User: The target is the glycine cleavage system transcriptional repressor from Metallibacterium, possibly just one domain.

Target sequence: MRSRDHAREPLLNTTAPRSGSEHYLLIQTLTPAAQSPLLALTRRVADSGCALGDARVNTLGADVSVTLLAQGAWDAVAKLETALTRMARDPDLHLVSYRSGPRQPQQHLLPYLIEVIAADRQGVLAEVLDFFAERQISIEQLGSQRYQAMQTGAEMFSAQITLGIPAELHIAALRDEFLELCDGLNLDAVMEPVKY

Starting nanobody, numbered sequentially along the chain: QVQLQESGGGLVQPGGSLRLSCTASESLEDFYIMGWYRQISGKERELVARISIARGDADYSDSVKGRFTITRDNTKNTVYLQMNSLKRGDTAVYYCNALIETDDIDLDIWGQGTQVTVSS

Co-folded model of the target and the binder:
Amino acid sequence: MRSRDHAREPLLNTTAPRSGSEHYLLIQTLTPAAQSPLLALTRRVADSGCALGDARVNTLGADVSVTLLAQGAWDAVAKLETALTRMARDPDLHLVSYRSGPRQPQQHLLPYLIEVIAADRQGVLAEVLDFFAERQISIEQLGSQRYQAMQTGAEMFSAQITLGIPAELHIAALRDEFLELCDGLNLDAVMEPVKY
Amino acid sequence: QVQLQESGGGLVQPGGSLRLSCTASESLEDFYIMGWYRQISGKERELVARISIARGDADYSDSVKGRFTITRDNTKNTVYLQMNSLKRGDTAVYYCNALIETDDIDLDIWGQGTQVTVSS
């Protein structure tokens, strides 16, 4: 016997070998803003033995989106998946998750912030995004808002865009081209390195 | 209290196949992981394969990748281990394991084991 025979006794400490690989779970929820599950989600991540990586919380209109990247050992992620399945029984909680991975190694990217302000019109954001897409510059984060100007009541659009610019690009030339585009589109814009 | 019942072990020739089953005595609702471990005579118990109950993602030891497949049927409270291309080195007692949530702590539950013998 098997006094240490695990077939008959519960173990506080699993004897399974660890895989040694980091595993990732991407989690997203949508709820009305008053029903945000942010605190519950972060608690479940911690309770499962996962570390919380990147997180994004956005209130848009009447709703809130919560996106979390959790990482941990294979079994920690499996525990988290079960906890999320239980949370998702709430019919007012829209939750999706799937196993993901680490950020792939990339070229050296320099972080830049774009701010754009313009009179609101159809397609303004797409015109800005086309410029960077044509140059294969990816968007890291984007926020945009529509509002009325305090003094005039004019409908306005603003956006804040974080880019990763490949270090081999001539950034001063890129900035000049972008600002020229914005001037031709009647957009007020700045393009600055992200400050730390 | 949760119990695990294994079945499907036996004697098989090298290159042959067996399918193990493990049935839990209750719903898998509180189960995180089920899987199979084996104990080769004279060695420590080692992971063979495990599956997340919620999503069905599987994890395999390197020694069985490509030959063994773990699946689950949550409606029958059962996980299966399909063992193909069996080798003499696969001879072992195979134990079903489950990690379950209880009120206070996570709990490992073990079956009694089923013998698999691969012999020419």

Model: All structures and binding outcomes here are computed predictions, not measurements.

User: Does Y32D, in the binder's CDR1, disrupt association with the target?

Model: Yes, predicted association is weaker. Y32 rests against the target's helical residues K79 and T82. Aspartate keeps both contacts and adds a hydrogen bond to T82, but the pose shifts. That bond probably cannot make up for the ring's broad surface, so the starting design remains the current lead.

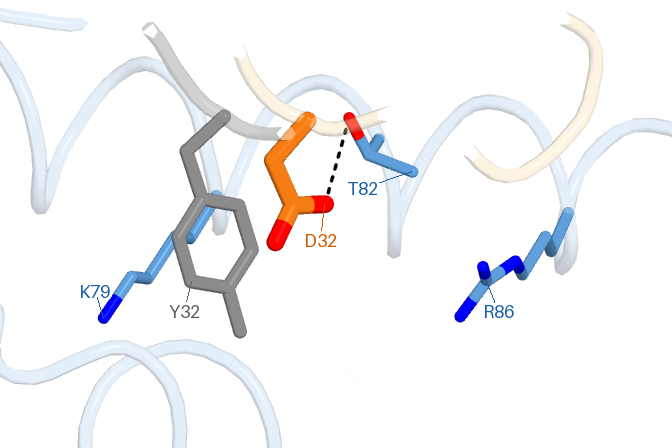
Y32D beside target K79, T82 and R86, with the old side chain gray, the new one orange and target residues blue. Only one of the repeated predictions is pictured each time, with dashes for its possible hydrogen bonds; the text follows the consensus of the predictions, so the two can differ.

User: Any binding penalty from Y32N, D59F and D108N together?

Model: Yes, a large predicted penalty, with no reliable pose. Besides removing the Y32 ring, this variant changes D59 in CDR2, which lies against target W74, and D108 in CDR3, which meets target L11. The blame cannot be divided among them.

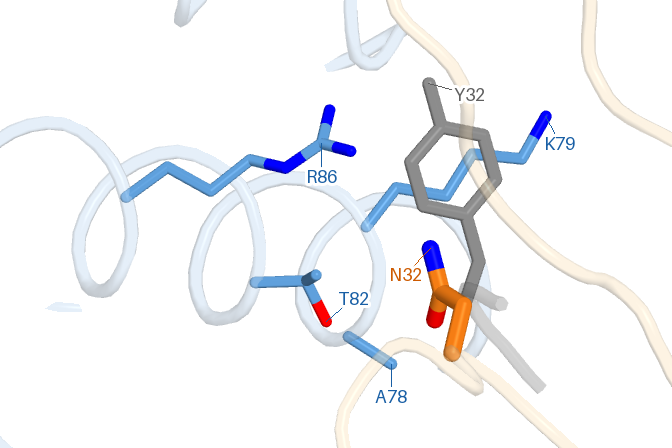
Y32N near target A78, K79, T82 and R86.

User: Does the R50Y variant, in CDR2, represent an improvement in binding?

Model: No, the prediction is a major regression, and the binder's placement becomes uncertain. R50 lies against target W74. Arginine's flexible chain and flat, charged tip suit a tryptophan ring, and a stiffer tyrosine may be unable to take the same position.

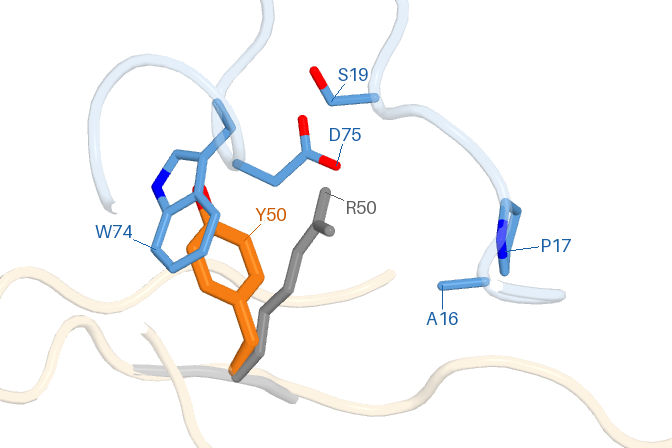
R50Y overlaid on the earlier pose, near target W74 and D75.

User: Tell me plainly whether combining D30N, D59G and L107Y helps or harms binding.

Model: It harms predicted binding badly, leaving no dependable pose. D30N removes the charge behind a salt bridge to target R86, and D59G removes a side chain from target W74. L107, in CDR3, has no steady contact to lose. The first two are natural suspects, though neither is isolated.

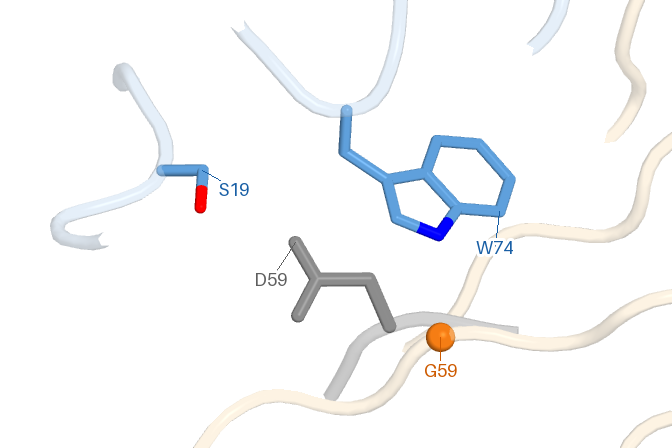
D59G near target S19 and W74.

User: Does S52W, in CDR2, disrupt association?

Model: Yes, severely in the prediction, which finds no convincing arrangement. The small S52 sits against target W74 and A78 and hydrogen-bonds to E81. Tryptophan gives up that hydroxyl and is probably far too bulky for a spot so close to the helix.

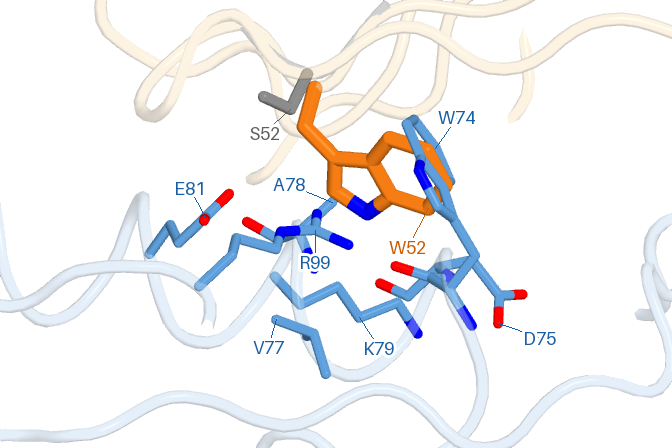
S52W overlaid on the earlier pose, among target W74, A78 and E81.

User: Any penalty from Y32D, R50Y and D106V together?

Model: Yes, a heavy computed penalty, again without a trustworthy pose. Y32D and R50Y each do harm alone, and D106V also removes a CDR3 salt bridge to target K79. Since R50Y is enough to unsettle the complex, this says little about D106.

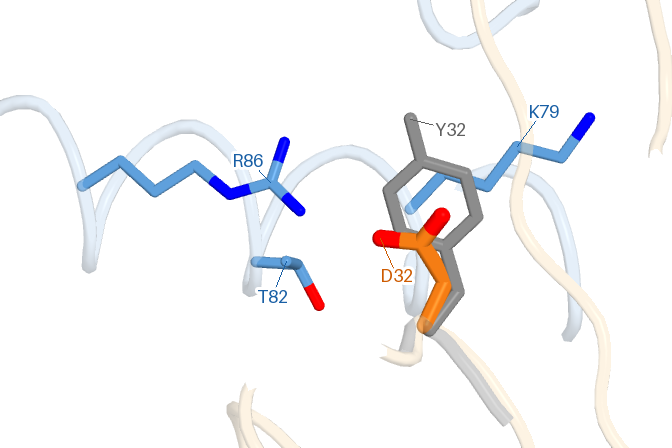
Y32D overlaid on the earlier pose, near target K79, T82 and R86.

User: Do I33Y, S52R and L107F together improve binding?

Model: No, predicted binding regresses sharply, and no clear pose emerges. I33, in CDR1, nestles against target W74, D75 and A78, and S52 shares part of that patch. Enlarging both plausibly overcrowds it, although the effect of changing L107 cannot be separated out.

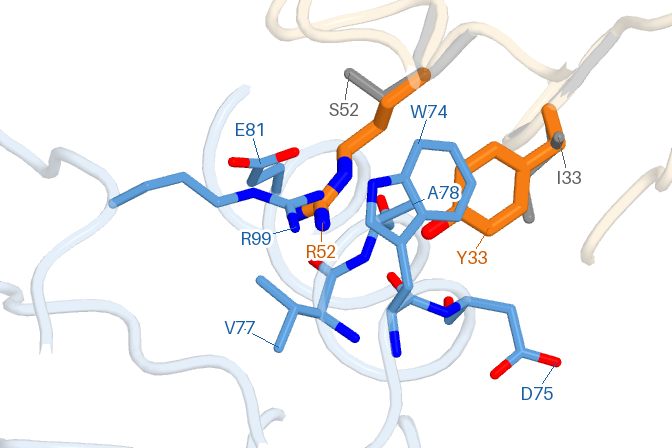
I33Y and S52R overlaid on the earlier pose, near target W74, D75, A78 and E81.

User: Plainly, do F31L, Y32R and D59N help or harm?

Model: They do great harm to predicted binding, and the pose is unresolved. F31 only grazes target T82, while Y32 and D59 rest on the K79 and W74 patches. Arginine at 32 could be repelled by target K79, but the other edits may also contribute.

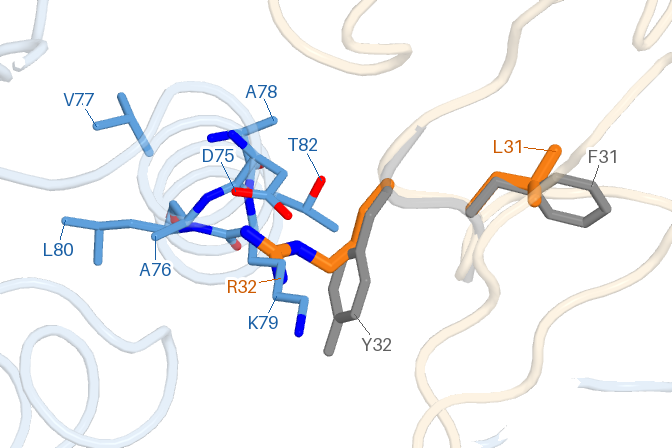
Y32R and F31L overlaid on the earlier pose, near target A78, K79 and T82.

User: Does R55P, in CDR2, disrupt association?

Model: No, it promotes predicted association, and this variant becomes the current lead. R55 lies against target E81 and hydrogen-bonds to the backbone of target S97. Proline keeps only the E81 contact. The pose shifts, and the backbones of binder L28 and F31 gain hydrogen bonds to target R86, while that of Y32 gains one to T82.

In exchange, binder D30 loses its salt bridge to R86, and S52 loses its W74 contact and its bond to E81. Proline may stiffen CDR2 in a shape that seats CDR1 better.

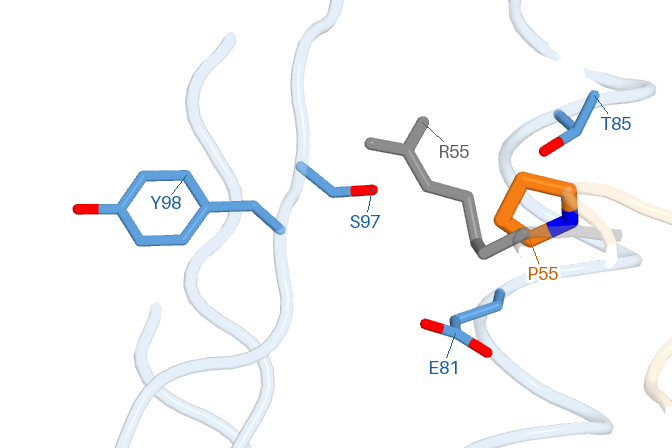
R55P near target E81, T85, S97 and Y98.

User: With P55 carried forward, any penalty from Y32Q?

Model: Yes, a predicted penalty. Glutamine keeps the contact with target K79 and the backbone bond to T82, but no longer lies snugly against T82. The shifted pose gives binder E101 a salt bridge to target R44, which is not enough. As with Y32D, the ring's surface seems to be missed.

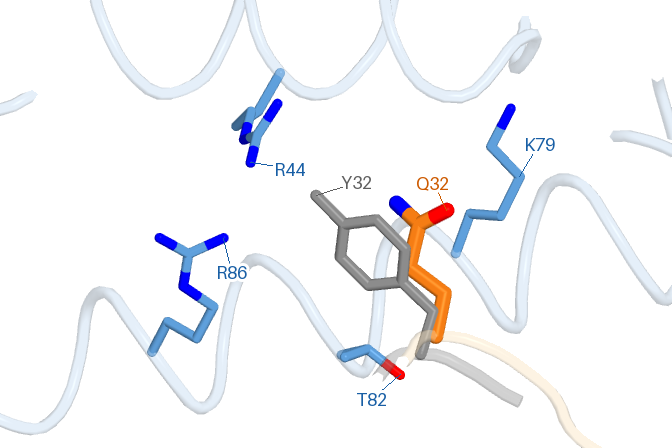
Y32Q near target R44, K79, T82 and R86.

User: Is I33K an improvement in binding?

Model: No, it is a steep predicted regression, with no credible pose. Lysine might seem a good partner for target D75, but I33 also covers W74 and A78. Replacing its branched, nonpolar side chain probably spoils that fit and puts a charge where water cannot easily reach it.

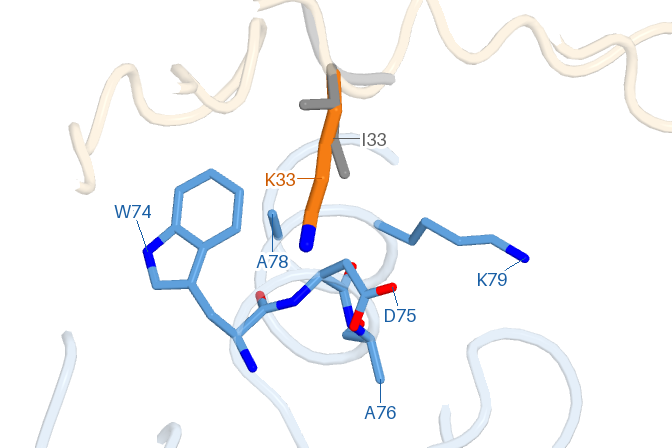
I33K overlaid on the earlier pose, near target W74, D75 and A78.

User: Does S52I help or harm?

Model: It greatly harms predicted binding, and the complex loses its defined pose. In the current lead, S52 rests on target A78 and has no bond to E81 to lose. That points to size as the likely problem, as with tryptophan.

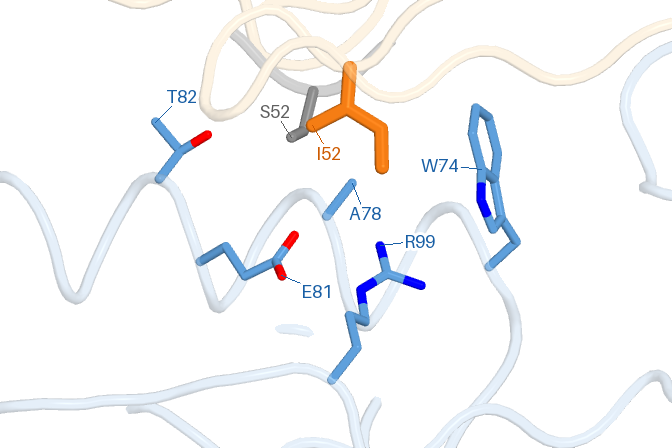
S52I near target W74, A78 and E81.

User: Do S52D, P55L and D59N together disrupt association?

Model: Yes, predicted association suffers badly, and the placement is unreliable. These edits alter the binder's contacts with target A78, E81 and W74, respectively. Aspartate at 52 would bring a negative charge near E81, and leucine gives up proline's rigidity, but no single cause is established.

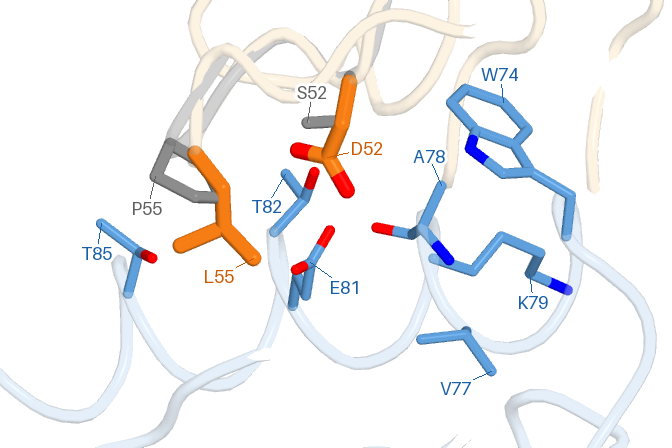
S52D and P55L overlaid on the earlier pose, near target W74, A78 and E81.

User: Any penalty from D108F?

Model: None is predicted, and no bonus either, so the current lead stays. D108 now only brushes R4, A7 and L12, near the target's N-terminus. Phenylalanine settles against target P10 as the pose shifts, but this peripheral contact appears to add little.

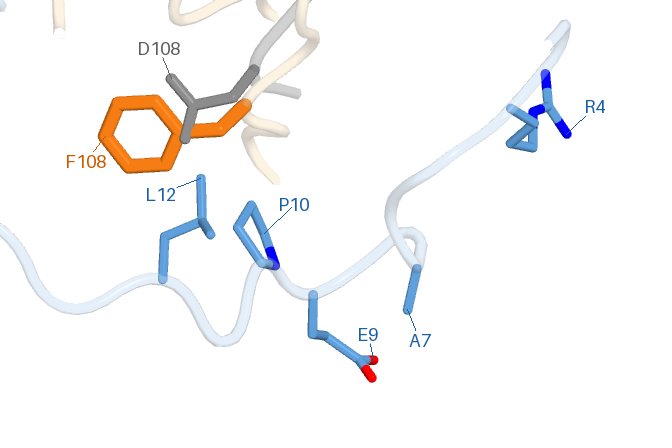
D108F near target R4, A7, P10 and L12.

User: Do D30G, L99D and L107F together improve binding?

Model: No, predicted binding is about the same, and the edits are not kept. Binder L99, in CDR3, trades a nonpolar contact with target K79 for a salt bridge, and the pose moves. Position 30 skims target R86 before and after, while 107 swaps glancing contacts with target A7 and R8 for one with R2. The effects may be small or may cancel.

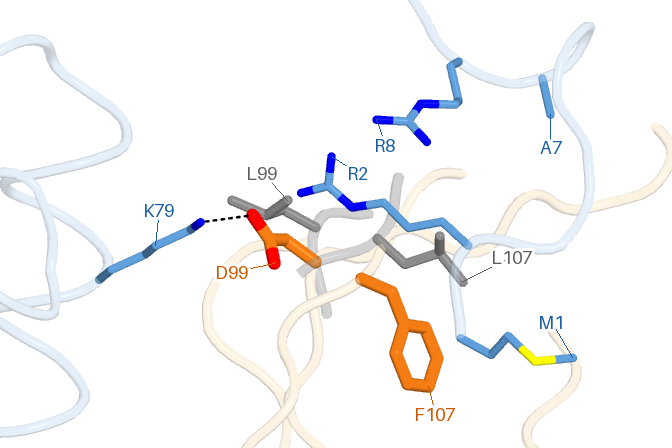
L107F and L99D near target R2, A7, R8 and K79.

User: Tell me whether Y32W, I33G and L99F together help or harm.

Model: They harm predicted binding. W32 still covers target K79 and T82 but loses the backbone bond to T82. G33 hardly reaches target W74, giving up isoleucine's packing, while F99 touches target D75 as well as K79.

In the shifted pose, binder Y37 meets target A16 and P17, and S52 regains its bond to E81. However, binder L28 and F31 lose their bonds to R86, and A54 leaves T82. The gap at 33 is a plausible cause, though it is not isolated.

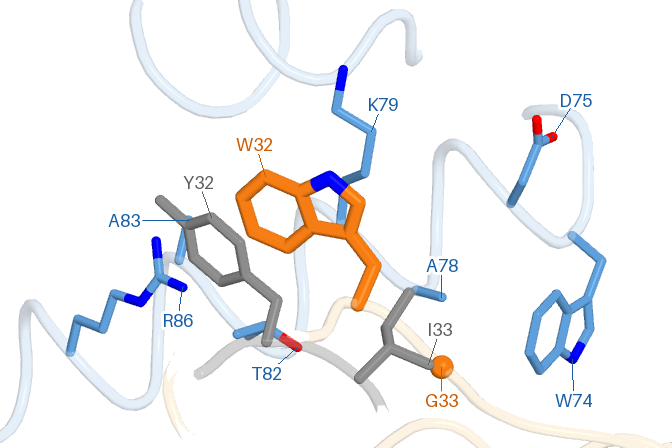
Y32W and I33G near target W74, D75, A78, K79 and T82.

User: Do S52A, L99K and T102K together disrupt association?

Model: No, predicted association improves, and this variant becomes the current lead. A52 touches target W74 as well as A78. Binder K99 gives up leucine's contact with target K79, and neither new CDR3 lysine has a steady partner.

As the pose shifts, binder Y32 reaches A78, A54 meets E81, and the F31 backbone bonds to T82. The backbone bonds from L28, E29 and F31 to R86 disappear. A small, nonpolar alanine plausibly fits closer to the helix, but the lysines could act through the loop's shape, so the credit is shared.

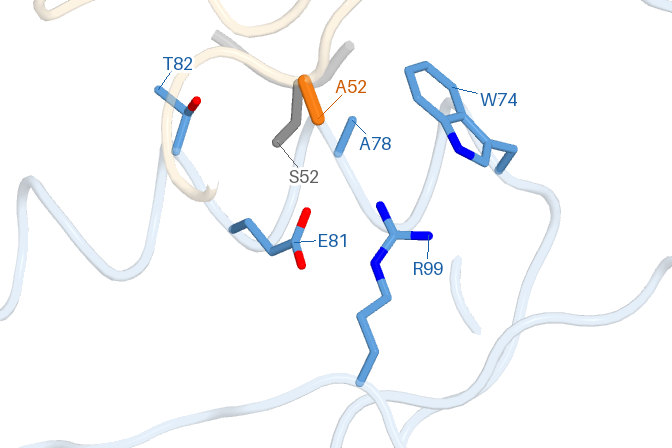
S52A near target W74, A78, E81 and T82.

User: Which design is best overall?

Model: The one carrying S52A, R55P, L99K and T102K. Its predicted binding is far better than the starting design's, and its modelled interface is moderately confident.

Final sequence: QVQLQESGGGLVQPGGSLRLSCTASESLEDFYIMGWYRQISGKERELVARIAIAPGDADYSDSVKGRFTITRDNTKNTVYLQMNSLKRGDTAVYYCNAKIEKDDIDLDIWGQGTQVTVSS

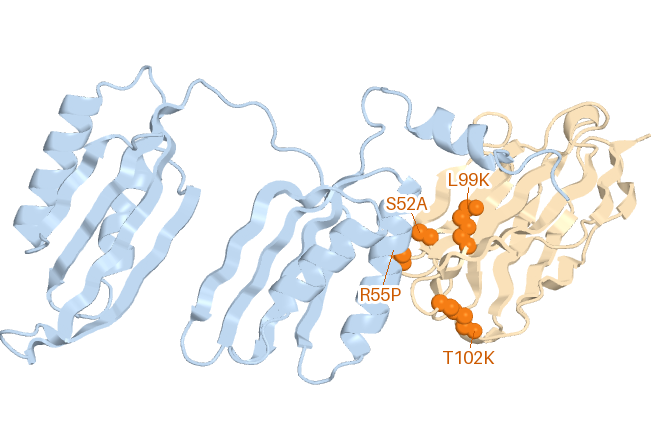
The final complex, with the target pale blue, the binder pale orange and side chains that differ from the start as orange spheres.

User: What does this target want from a binder?

Model: The predictions favor a close fit along the target helix bearing W74, A78, K79, E81 and T82. On the binder, that means tyrosine at 32, nonpolar isoleucine at 33, arginine at 50 against W74, a very small residue at 52 and proline at 55. D59 also touches W74, though it is never changed alone.

Around that core, acidic binder residues meet the target's positive charges: E29 pairs with R89, D30 with R86, D57 with R99, E101 with R44 and R86, D104 with R44, and D106 with K79. Their individual worth is not established, and D57 also sits near the like-charged target E81.

The predictions argue against bulk at 52, lysine at 33, tyrosine at 50 and smaller polar replacements for Y32. They show little reward for adding contacts near the target's N-terminus.